One arginine, in a loop of the target, sits where much of this interface converges: in the starting design, residues from all three binding loops (CDRs) of the binder and from its framework reach it. The target is holo-[acyl-carrier-protein] synthase from a candidate division Zixibacteria bacterium, and the binder is a nanobody.

Target: MIYSIGIDLIETDRVKKALEKWGDSFVDKILTPEEKKIFDTKEIKAPFLAGRFACKEAVIKALGEFLTERVPFRRIEILNDRYGKPVVSLDKTVLEKVPGKKIMISLTHERTMASAVAILTGE

Starting binder: QVQLVESGGGLVQSGDSLRLSCTASGRTSGLLFMGWYRQAPGKRRELVADIAIFGSTRYADSVKGRFTISRDNTKDTVYLQMNSLKPEDTAVYYCNALDEFGLHQYWGKGTQVTVSS

Co-folded model of the target and the binder:
């Protein structure tokens, strides 16, 4: 069953400017430690960060009315499974608000933009 | 530590408009999100709207098309334009922001909005 859908779109150049201005302090607000390890391997960092920002915002939008407060981006983790597919993991405090539900995501980049969709599903 | 100060609340009639503002001060560099929540007597605090540092917005269904959130990142200020106000919009409106690696919620003291019929 599909309960909700969230979408987000972000200009990569705006993320690049913020990264230049605030550096790691900005990154640490967005990425978990495990995501930071991946980020550190990227030759071109802004698109990766923009993608994660868009994904996490889309996730928060999909969780929408189940939340009583803003969920920090660091409570949402996006890593790849053994096949390279992005998978969302939610912190326990977030999962407790949506028992029996899952988030599925898709992410794409196009030249200057990152876009993501998140779908809240359940059995 | 971040301090949030709201302004712009008041008593208005149904159909009127109000503009709320909230300014963040203290350790405010790069606030990813600022937003507005409201709480009516006997109800839980609920999201009204929030806005990301890069402009992405969220709105509660009950306010879509009537309320508009915006922010001025040079002043660390978030605005809520509330049009076509209804009595059910009556609540204390709280400004919200995240800091401390985006993990800590900061709240203003709130501003009362009262909409009479």
């Amino acid at each position: 069953m599909i309960y909700s859908i969230g979408i987000d779109l972000i200009e990569t150049d705006r993320v690049k400017k913020a990264l230049e201005k605030w550096g790691d302090s900005f990154v640490d607000k967005i990425l978990t430690p495990e995501e930071k390890k991946i980020f550190d391997t990227k030759e071109i960092k802004a698109p990766f960060l923009a993608g994660r920002f868009a994904c996490k915002e889309a996730v928060i939008k999909a969780l929408g009315e189940f939340l009583t407060e803003r969920v920090p981006f660091r409570r949402i983790e996006i890593l790849n499974d053994r096949y390279g597919k992005p998978v969302v993991s939610l912190d326990k405090t977030v999962l407790e608000k949506v028992p029996g539900k899952k988030i599925m995501i898709s992410l794409t980049h196009e030249r200057t933009m990152a876009s993501a969709v998140a779908i809240l599903t359940g059995e | 530590q971040v301090q949030l100060v709201e302004s712009g609340g008041g008593l208005v009639q149904s159909g009127d408009s109000l503009r709320l503002s909230c300014t963040a001060s203290g350790r405010t560099s790069g606030l990813l999100f600022m937003g507005w929540y409201r709480q009516a007597p006997g109800k839980r605090r609920e999201l009204v709207a929030d806005i990301a540092i890069f402009g992405s917005t969220r709105y509660a269904d009950s306010v879509k098309g009537r309320f508009t959130i915006s922010r001025d990142n040079t002043k660390d200020t978030v605005y809520l334009q509330m049009n076509s106000l209804k009595p059910e919009d009556t609540a204390v409106y709280y400004c919200n922001a995240l800091d401390e690696f985006g993990l800590h919620q900061y709240w203003g003291k709130g501003t009362q909005v009262t909409v009479s019929s």

That arginine is R70. Around it lie the acids D8, E57, E65 and E69, the bases K29, K61, R74 and R75, and a greasy patch that includes W22, F26 and F53. Structures and effects alike are computed, each effect by comparing how a prediction model scores the interfaces; nothing here is measured. Every mutant is built on the running best, which at first is the starting design.

## Mutant 1: positions 50 and 103

Does D50->N/L103->I weaken the interaction between the binder and the target?

Yes, it is predicted to weaken the interaction greatly. In the running best, D50 in CDR2 forms a salt bridge with the target's R70, despite lying near the like-charged E57, and L103 in CDR3 rests on P72 and R74. The mutant yields no reliable pose, so its new contacts are unknown. Asparagine has no charge to offer R70, which probably matters. The running best stays.

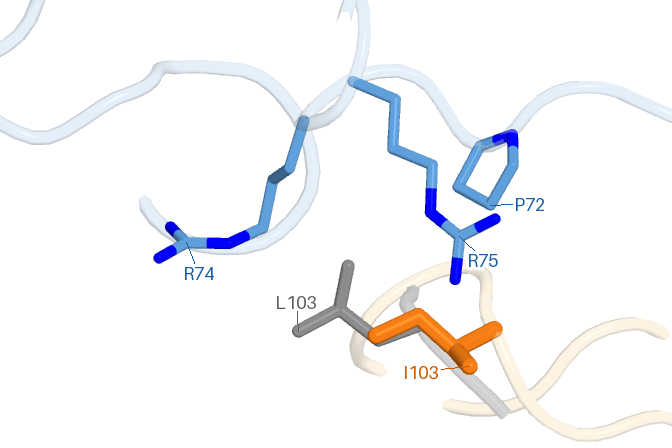
L103->I beside target residues P72, R74 and R75 (blue), with the old side chain in gray and the new one in orange. Dashes in these pictures mark polar contacts in a single prediction; the text goes by what most predictions agree on, which may be fewer bonds.

## Mutant 2: positions 55, 58 and 101

Tell me what G55->M/R58->Q/F101->M does to affinity for the target.

Lowers it, by a wide predicted margin. R58 in CDR2 lies along I60 and K61; Q58 keeps only K61. In CDR3, F101 trades its contact with D28 for a faint touch on K29 and R74, and M55 finds no lasting partner. Elsewhere, the binder's D99 loses its salt bridge with K29. The shorter, neutral glutamine probably covers less of the helix than arginine does. The running best is unchanged.

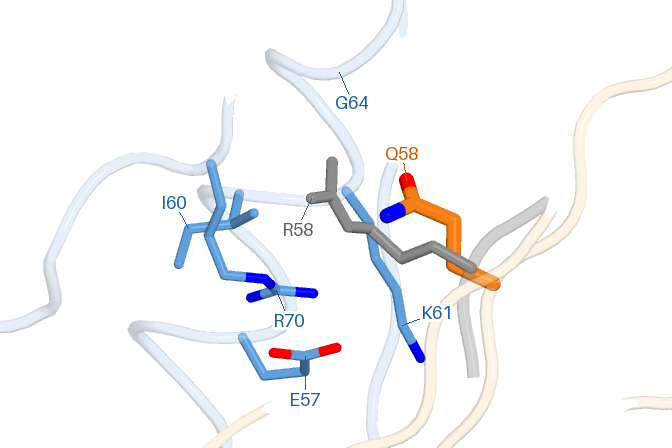
R58->Q beside target residues E57, I60, K61, G64 and R70.

## Mutant 3: positions 56, 58 and 105

How does S56->V/R58->K/Q105->E change affinity for the target?

Probably lowers it, and the predicted drop is large. S56 in CDR2 hydrogen-bonds to D8 and K61, R58 covers I60 and K61, and Q105 in CDR3 touches E69 while its side chain bonds to the backbone of R70. The mutant's pose can't be trusted. Valine's side chain cannot hydrogen-bond, a likely cost beside two charged residues, though the three substitutions can't be separated. The running best stands.

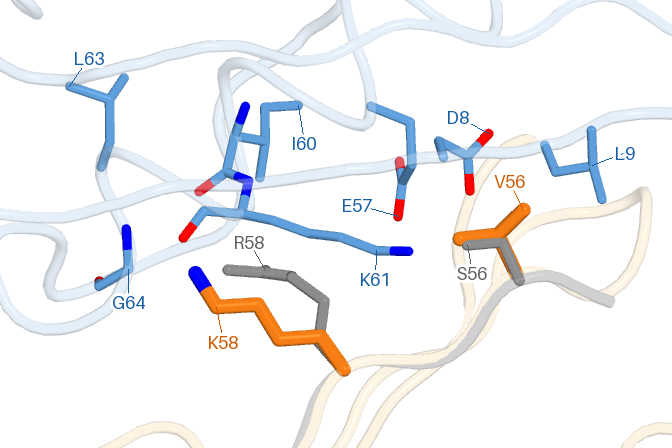
R58->K and S56->V, laid onto the earlier design's pose, near target residues D8, E57, I60 and K61.

## Mutant 4: positions 30, 50 and 56

Does G30->F/D50->N/S56->E weaken the interaction between the binder and the target?

Yes, the model expects a much weaker interaction. G30 in CDR1 gives a backbone hydrogen bond to K29, D50 holds R70 by charge, and S56 bonds to D8 and K61. No dependable pose emerges to show what replaces them. Asparagine again gives up the charge that pairs with R70, a plausible part of the loss. The running best is kept.

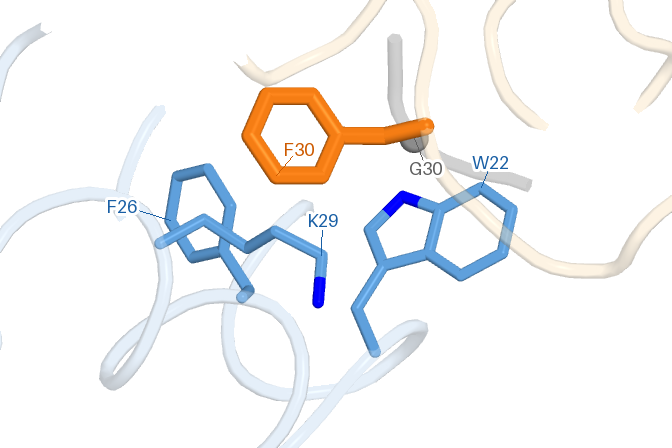
G30->F beside target residues W22, F26 and K29.

## Mutant 5: positions 33, 54 and 56

Tell me what F33->K/F54->I/S56->R does to affinity for the target.

Lowers it, and the predicted loss is large. F33 in CDR1 lies against F53, R70 and F73. F54 in CDR2 is the most deeply engaged residue, touching I10, R14, V15, A18, F26 and F53, with a backbone hydrogen bond to R14. S56 bonds to D8 and K61. The new arrangement is too uncertain to read. Lysine at 33 probably sets one positive charge near another, R70. The running best remains.

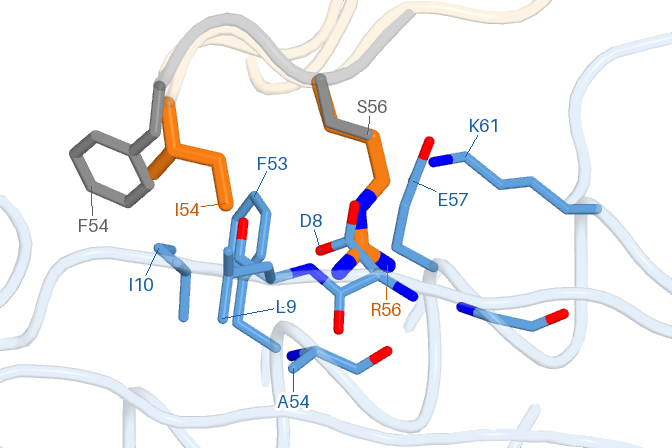
F54->I and S56->R, laid onto the earlier design's pose, near target residues D8, I10, F53 and K61.

## Mutant 6: positions 31 and 33

How does L31->F/F33->M change affinity for the target?

Probably lowers it, again by a lot. L31 in CDR1 has only a glancing contact with K29, while F33 lies on F53, R70 and F73. The model settles on no pose for the pair. Both new side chains are still hydrophobic, and the known contacts don't explain so large a fall. The running best carries on.

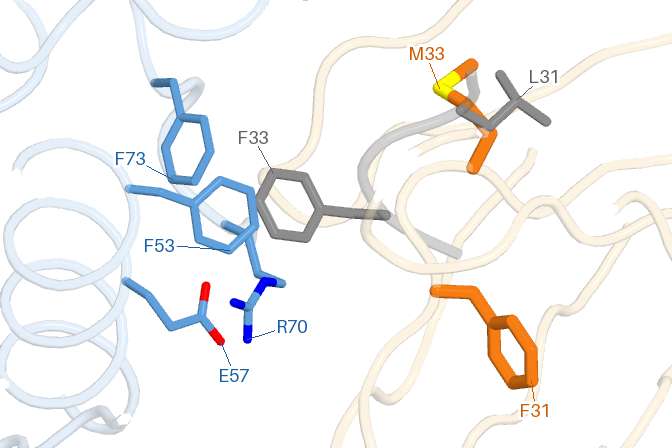
F33->M and L31->F near target residues F53, E57, R70 and F73.

## Mutant 7: positions 58 and 96

Does R58->G/N96->D weaken the interaction between the binder and the target?

Yes, the predicted interaction weakens greatly. R58 spans I60 and K61, even though its charge sits near that of R70; N96 in CDR3 only grazes R70. The mutant's placement is unreliable. Glycine has no side chain to cover I60 and K61, which may account for some of the loss. The running best is untouched.

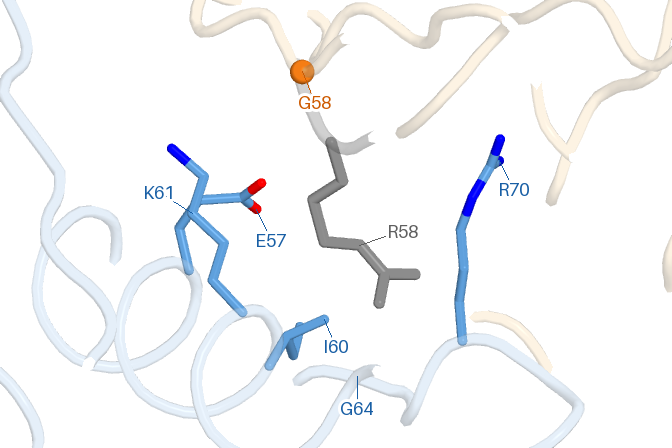
R58->G beside target residues E57, I60, K61, G64 and R70.

## Mutant 8: positions 30, 32 and 55

Tell me what G30->T/L32->Y/G55->Y does to affinity for the target.

Lowers it, with a large predicted effect. G30 bonds to K29 through its backbone, L32 in CDR1 nestles against F26, K29 and I30, and G55 in CDR2 makes slight contact with R14. None of the replacements can be placed with confidence. All three are bulkier than what they replace, so crowding is a fair suspicion, not a finding. The running best holds.

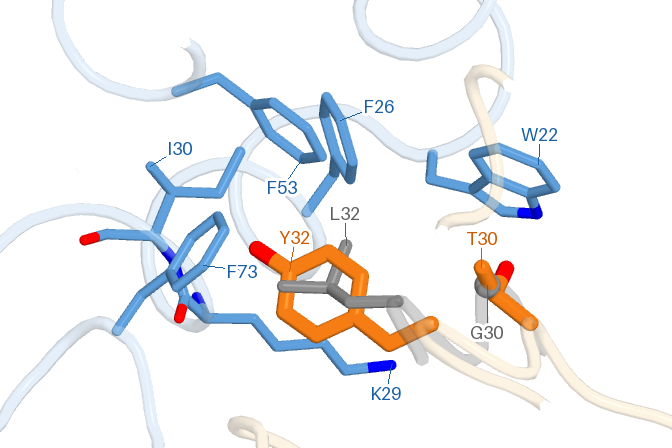
L32->Y and G30->T near target residues W22, F26, K29 and I30.

## Mutant 9: positions 29, 32 and 50

How does S29->G/L32->V/D50->Y change affinity for the target?

Probably lowers it, and heavily. S29 in CDR1 touches W22 and makes a backbone hydrogen bond to K29; L32 covers F26, K29 and I30; D50 pairs with R70. The resulting pose is too doubtful to interpret. Tyrosine, like asparagine before it, cannot form D50's salt bridge, a likely contributor. The running best is retained.

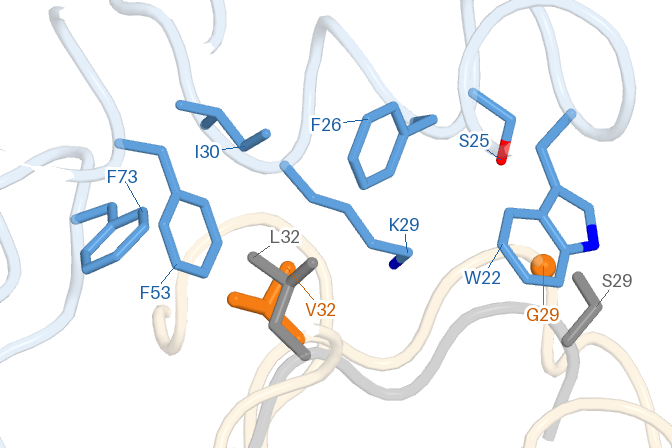
L32->V and S29->G near target residues W22, F26, K29 and I30.

## Mutant 10: positions 30 and 50

Does G30->A/D50->V weaken the interaction between the binder and the target?

Yes, by a large predicted margin. G30's backbone bond to K29 and D50's salt bridge with R70 are the contacts at stake, and the model gives no trustworthy view of what follows. Alanine is a small change; valine removes a charge facing R70, so it is the more suspect of the two, though neither is tested alone. The running best stays put.

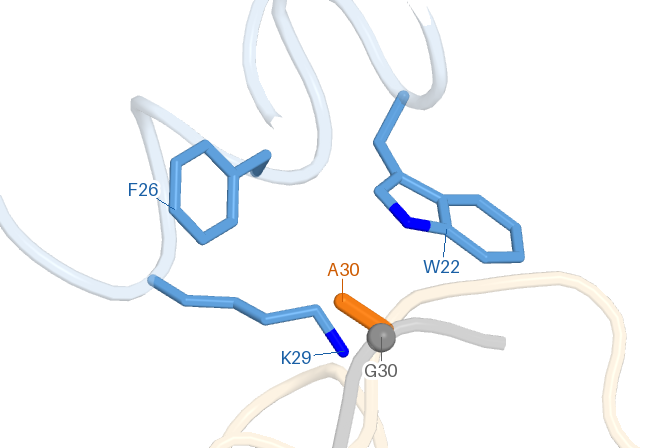
G30->A beside target residues W22, F26 and K29.

## Mutant 11: positions 56, 58 and 103

Tell me what S56->F/R58->Y/L103->V does to affinity for the target.

Lowers it, and the predicted fall is large. S56 bonds to D8 and K61, R58 lies over I60 and K61, and L103 meets P72 and R74. Where the new side chains go is unclear. Phenylalanine's side chain cannot replace serine's hydrogen bonds, which probably hurts between an acid and a base. The running best is still the starting design.

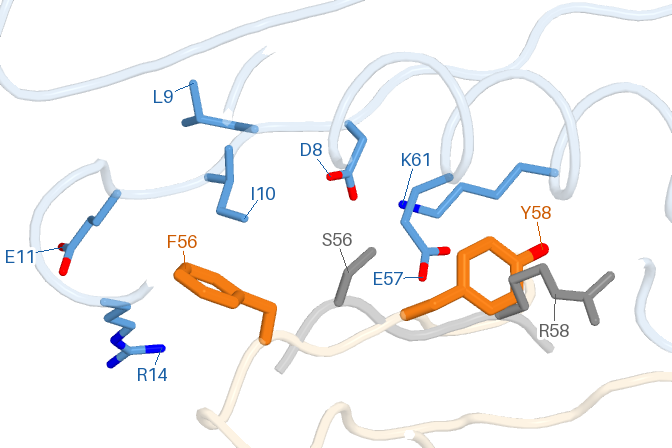
S56->F and R58->Y near target residues D8, R14, E57 and K61.

## Mutant 12: positions 33, 58 and 98

How does F33->L/R58->Y/L98->F change affinity for the target?

Probably lowers it, by a wide margin. F33 touches F53, R70 and F73; R58 covers I60 and K61; L98 in CDR3 sits on R70 and P72. With no firm pose and three substitutions at once, the contacts can't say which one does the harm. The running best does not change.

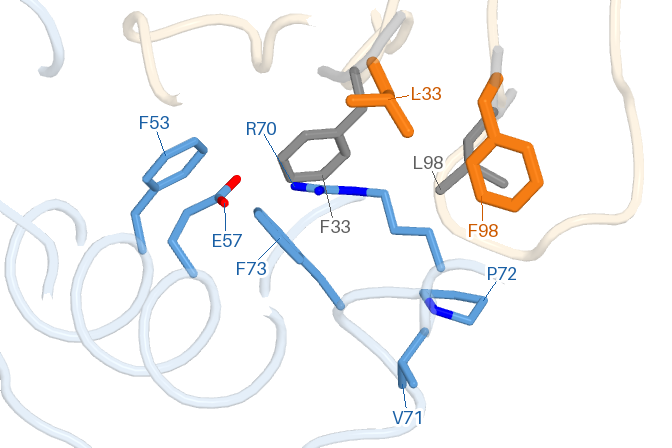
F33->L and L98->F near target residues F53, R70, P72 and F73.

## Mutant 13: positions 33 and 52

Does F33->S/A52->G weaken the interaction between the binder and the target?

No, the interaction is predicted to tighten, and greatly. S33 gives up F53 and F73 but keeps R70 and gains a hydrogen bond to it. G52 in CDR2 drops A52's contact with F53 and only brushes E57. Nearby, L32 now meets F73, Y37 meets T68, and R45 bonds to the backbone of T68, while G30 loses its bond to K29 and I53 leaves W22. A small polar side chain probably suits R70, but A52->G may contribute too. Both substitutions carry forward in the new running best.

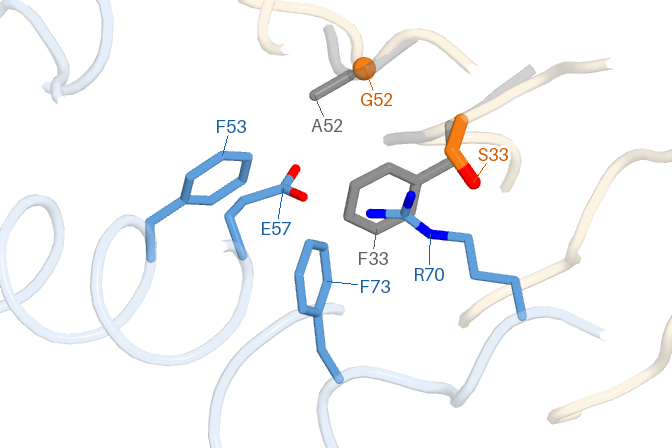
F33->S and A52->G near target residues F53, E57, R70 and F73.

## Mutant 14: positions 53, 101 and 105

Tell me what I53->F/F101->D/Q105->H does to affinity for the target.

Raises it, plainly, by prediction. I53 in CDR2 touches F26; F53 of the binder reaches W22 as well. D101 leaves S25 but adds a salt bridge with K29, keeping its backbone bond to R74. H105 still touches E69 and bonds to the backbone of R70, and now also lies against R70. Some contacts go, including S29's backbone bond to K29. Aspartate's charge is opposite to lysine's, a likely gain, though the three arrive together. All three join the running best.

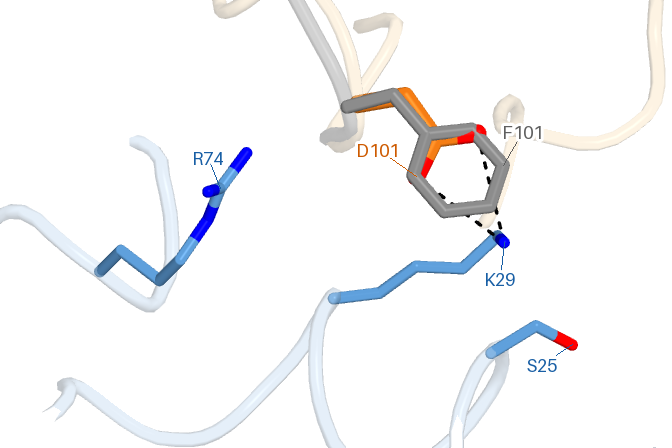
F101->D beside target residues S25, K29 and R74.

## Mutant 15: positions 30, 53 and 54

How does G30->N/F53->M/F54->I change affinity for the target?

Probably lowers it, with a large predicted drop. The binder's F53 touches W22 and F26, and its F54 fills the space among R14, V15, A18, F26 and the target's own F53. G30 now has only a slight contact with K29. The mutant's pose is unsettled. Two aromatic rings are lost from an aromatic-rich patch, which may be the cost. The running best is preserved.

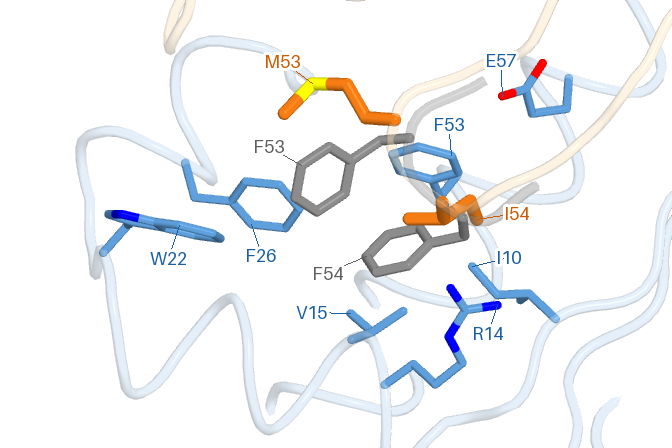
F54->I and F53->M, laid onto the earlier design's pose, near target residues R14, W22, F26 and F53.

## Mutant 16: positions 33, 56 and 101

Does S33->D/S56->H/D101->Y weaken the interaction between the binder and the target?

Yes, much weaker binding is predicted. S33 bonds to R70, S56 to D8 and K61, and D101 holds K29 by charge. No credible pose replaces these. Tyrosine gives up the salt bridge with K29, probably a loss; D33 would bring a charge opposite to R70's, so charge alone does not foretell the whole result. The running best stays as it is.

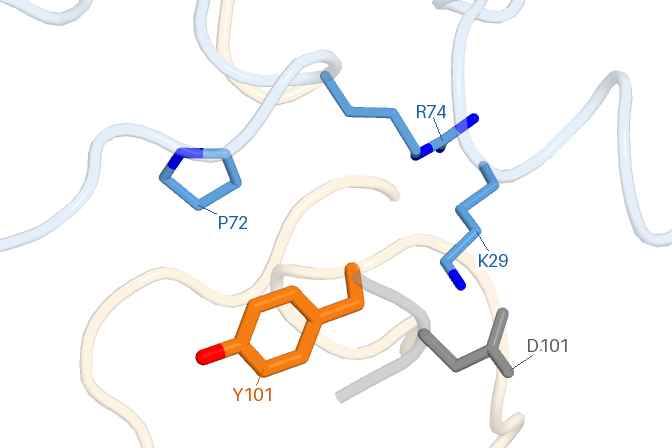
D101->Y beside target residues K29, P72 and R74.

## Mutant 17: positions 29 and 98

Tell me what S29->K/L98->I does to affinity for the target.

Lowers it, plainly but not drastically, by prediction. Here the pose is readable. The binder's new K29 lies against W22, where S29 had only a light touch on the target's K29. I98 keeps both of L98's partners, R70 and P72, and Y37 regains E69. A second lysine near the target's own may be unwelcome, but the contacts alone show little damage. The running best is kept.

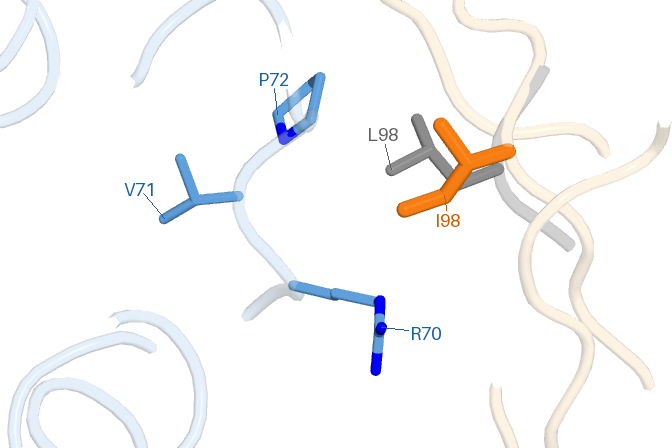
L98->I beside target residues R70, V71 and P72.

## Mutant 18: positions 31, 102 and 103

How does L31->I/G102->V/L103->E change affinity for the target?

Probably raises it, by a plain margin. Positions 31 and 102 have no steady contact with the target before or after. E103 keeps L103's contact with P72 and adds salt bridges with R74 and R75. An acid facing two arginines is the likeliest source of the gain, though the other two substitutions aren't ruled out. D61 now sits near the like-charged E65, a possible small cost. All three substitutions enter the running best.

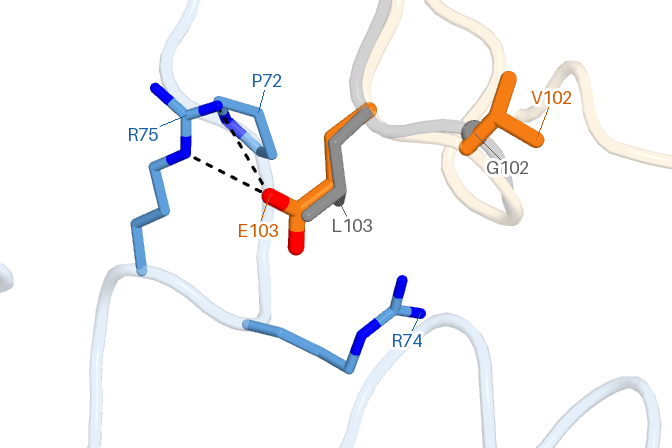
L103->E and G102->V near target residues P72, R74 and R75.

## Mutant 19: positions 56 and 98

Does S56->F/L98->W weaken the interaction between the binder and the target?

Yes, the predicted weakening is large. F56 lies against I7, D8 and K61 but loses serine's hydrogen bonds to D8 and K61. W98 keeps R70 and P72. Elsewhere, D50 loses its salt bridge with R70, S33 loses contact with R70, and R58 leaves I60. More surface contact at 56 probably doesn't repay the lost polar bonds. The running best stands.

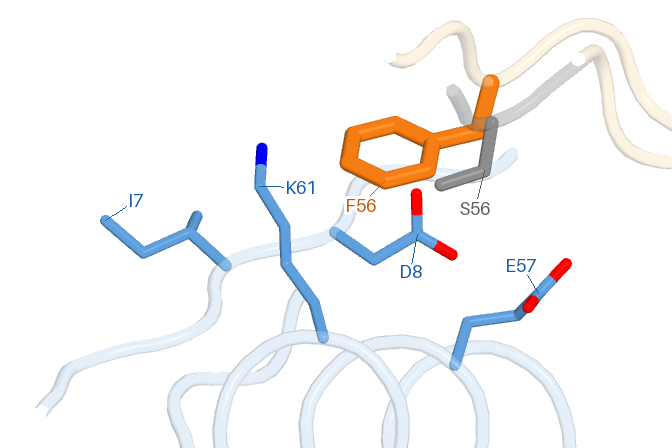
S56->F beside target residues I7, D8, E57 and K61.

## What this target wants from a binder

The overall best is the design from mutant 18, which carries F33->S, A52->G, I53->F, F101->D, Q105->H, L31->I, G102->V and L103->E.

Final binder: QVQLVESGGGLVQSGDSLRLSCTASGRTSGILSMGWYRQAPGKRRELVADIGFFGSTRYADSVKGRFTISRDNTKDTVYLQMNSLKPEDTAVYYCNALDEDVEHHYWGKGTQVTVSS

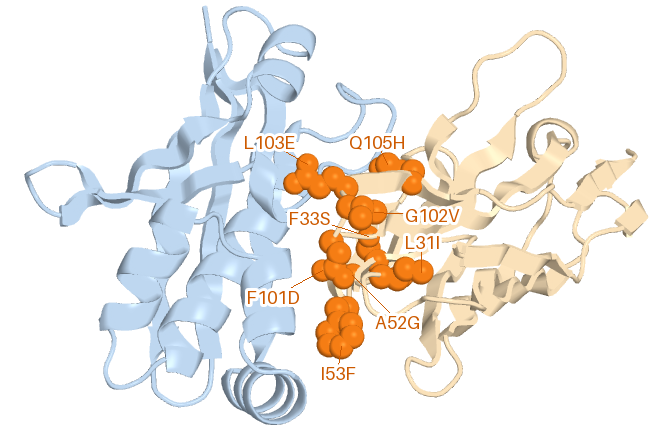
The whole final complex, with the target in pale blue, the binder in pale orange and the side chains that differ from the start as orange spheres.

The predictions favor matching charge to the target's bases. They favor an acid at 50 for R70, at 101 for K29 and at 103 for R74 and R75; every neutral replacement of D50 comes in a losing mutant. At 33, small, polar serine appears in a winner, while lysine, methionine, leucine and aspartate all appear in losers. At 105, histidine fares better than glutamate.

They also favor aromatic side chains at 53 and 54, facing W22, F26 and the target's F53. Serine at 56 looks hard to replace: valine, glutamate, arginine, phenylalanine and histidine all come with large losses. Arginine at 58 and leucine at 98 likewise have no successful substitute here, and neither does glycine at 30 or 55.

What to avoid, then, is neutralizing an acid that faces a base, trading S56's hydrogen bonds for bulk, or thinning the aromatic cluster. All of this keeps some doubt, because every mutant combines substitutions and none isolates a single one.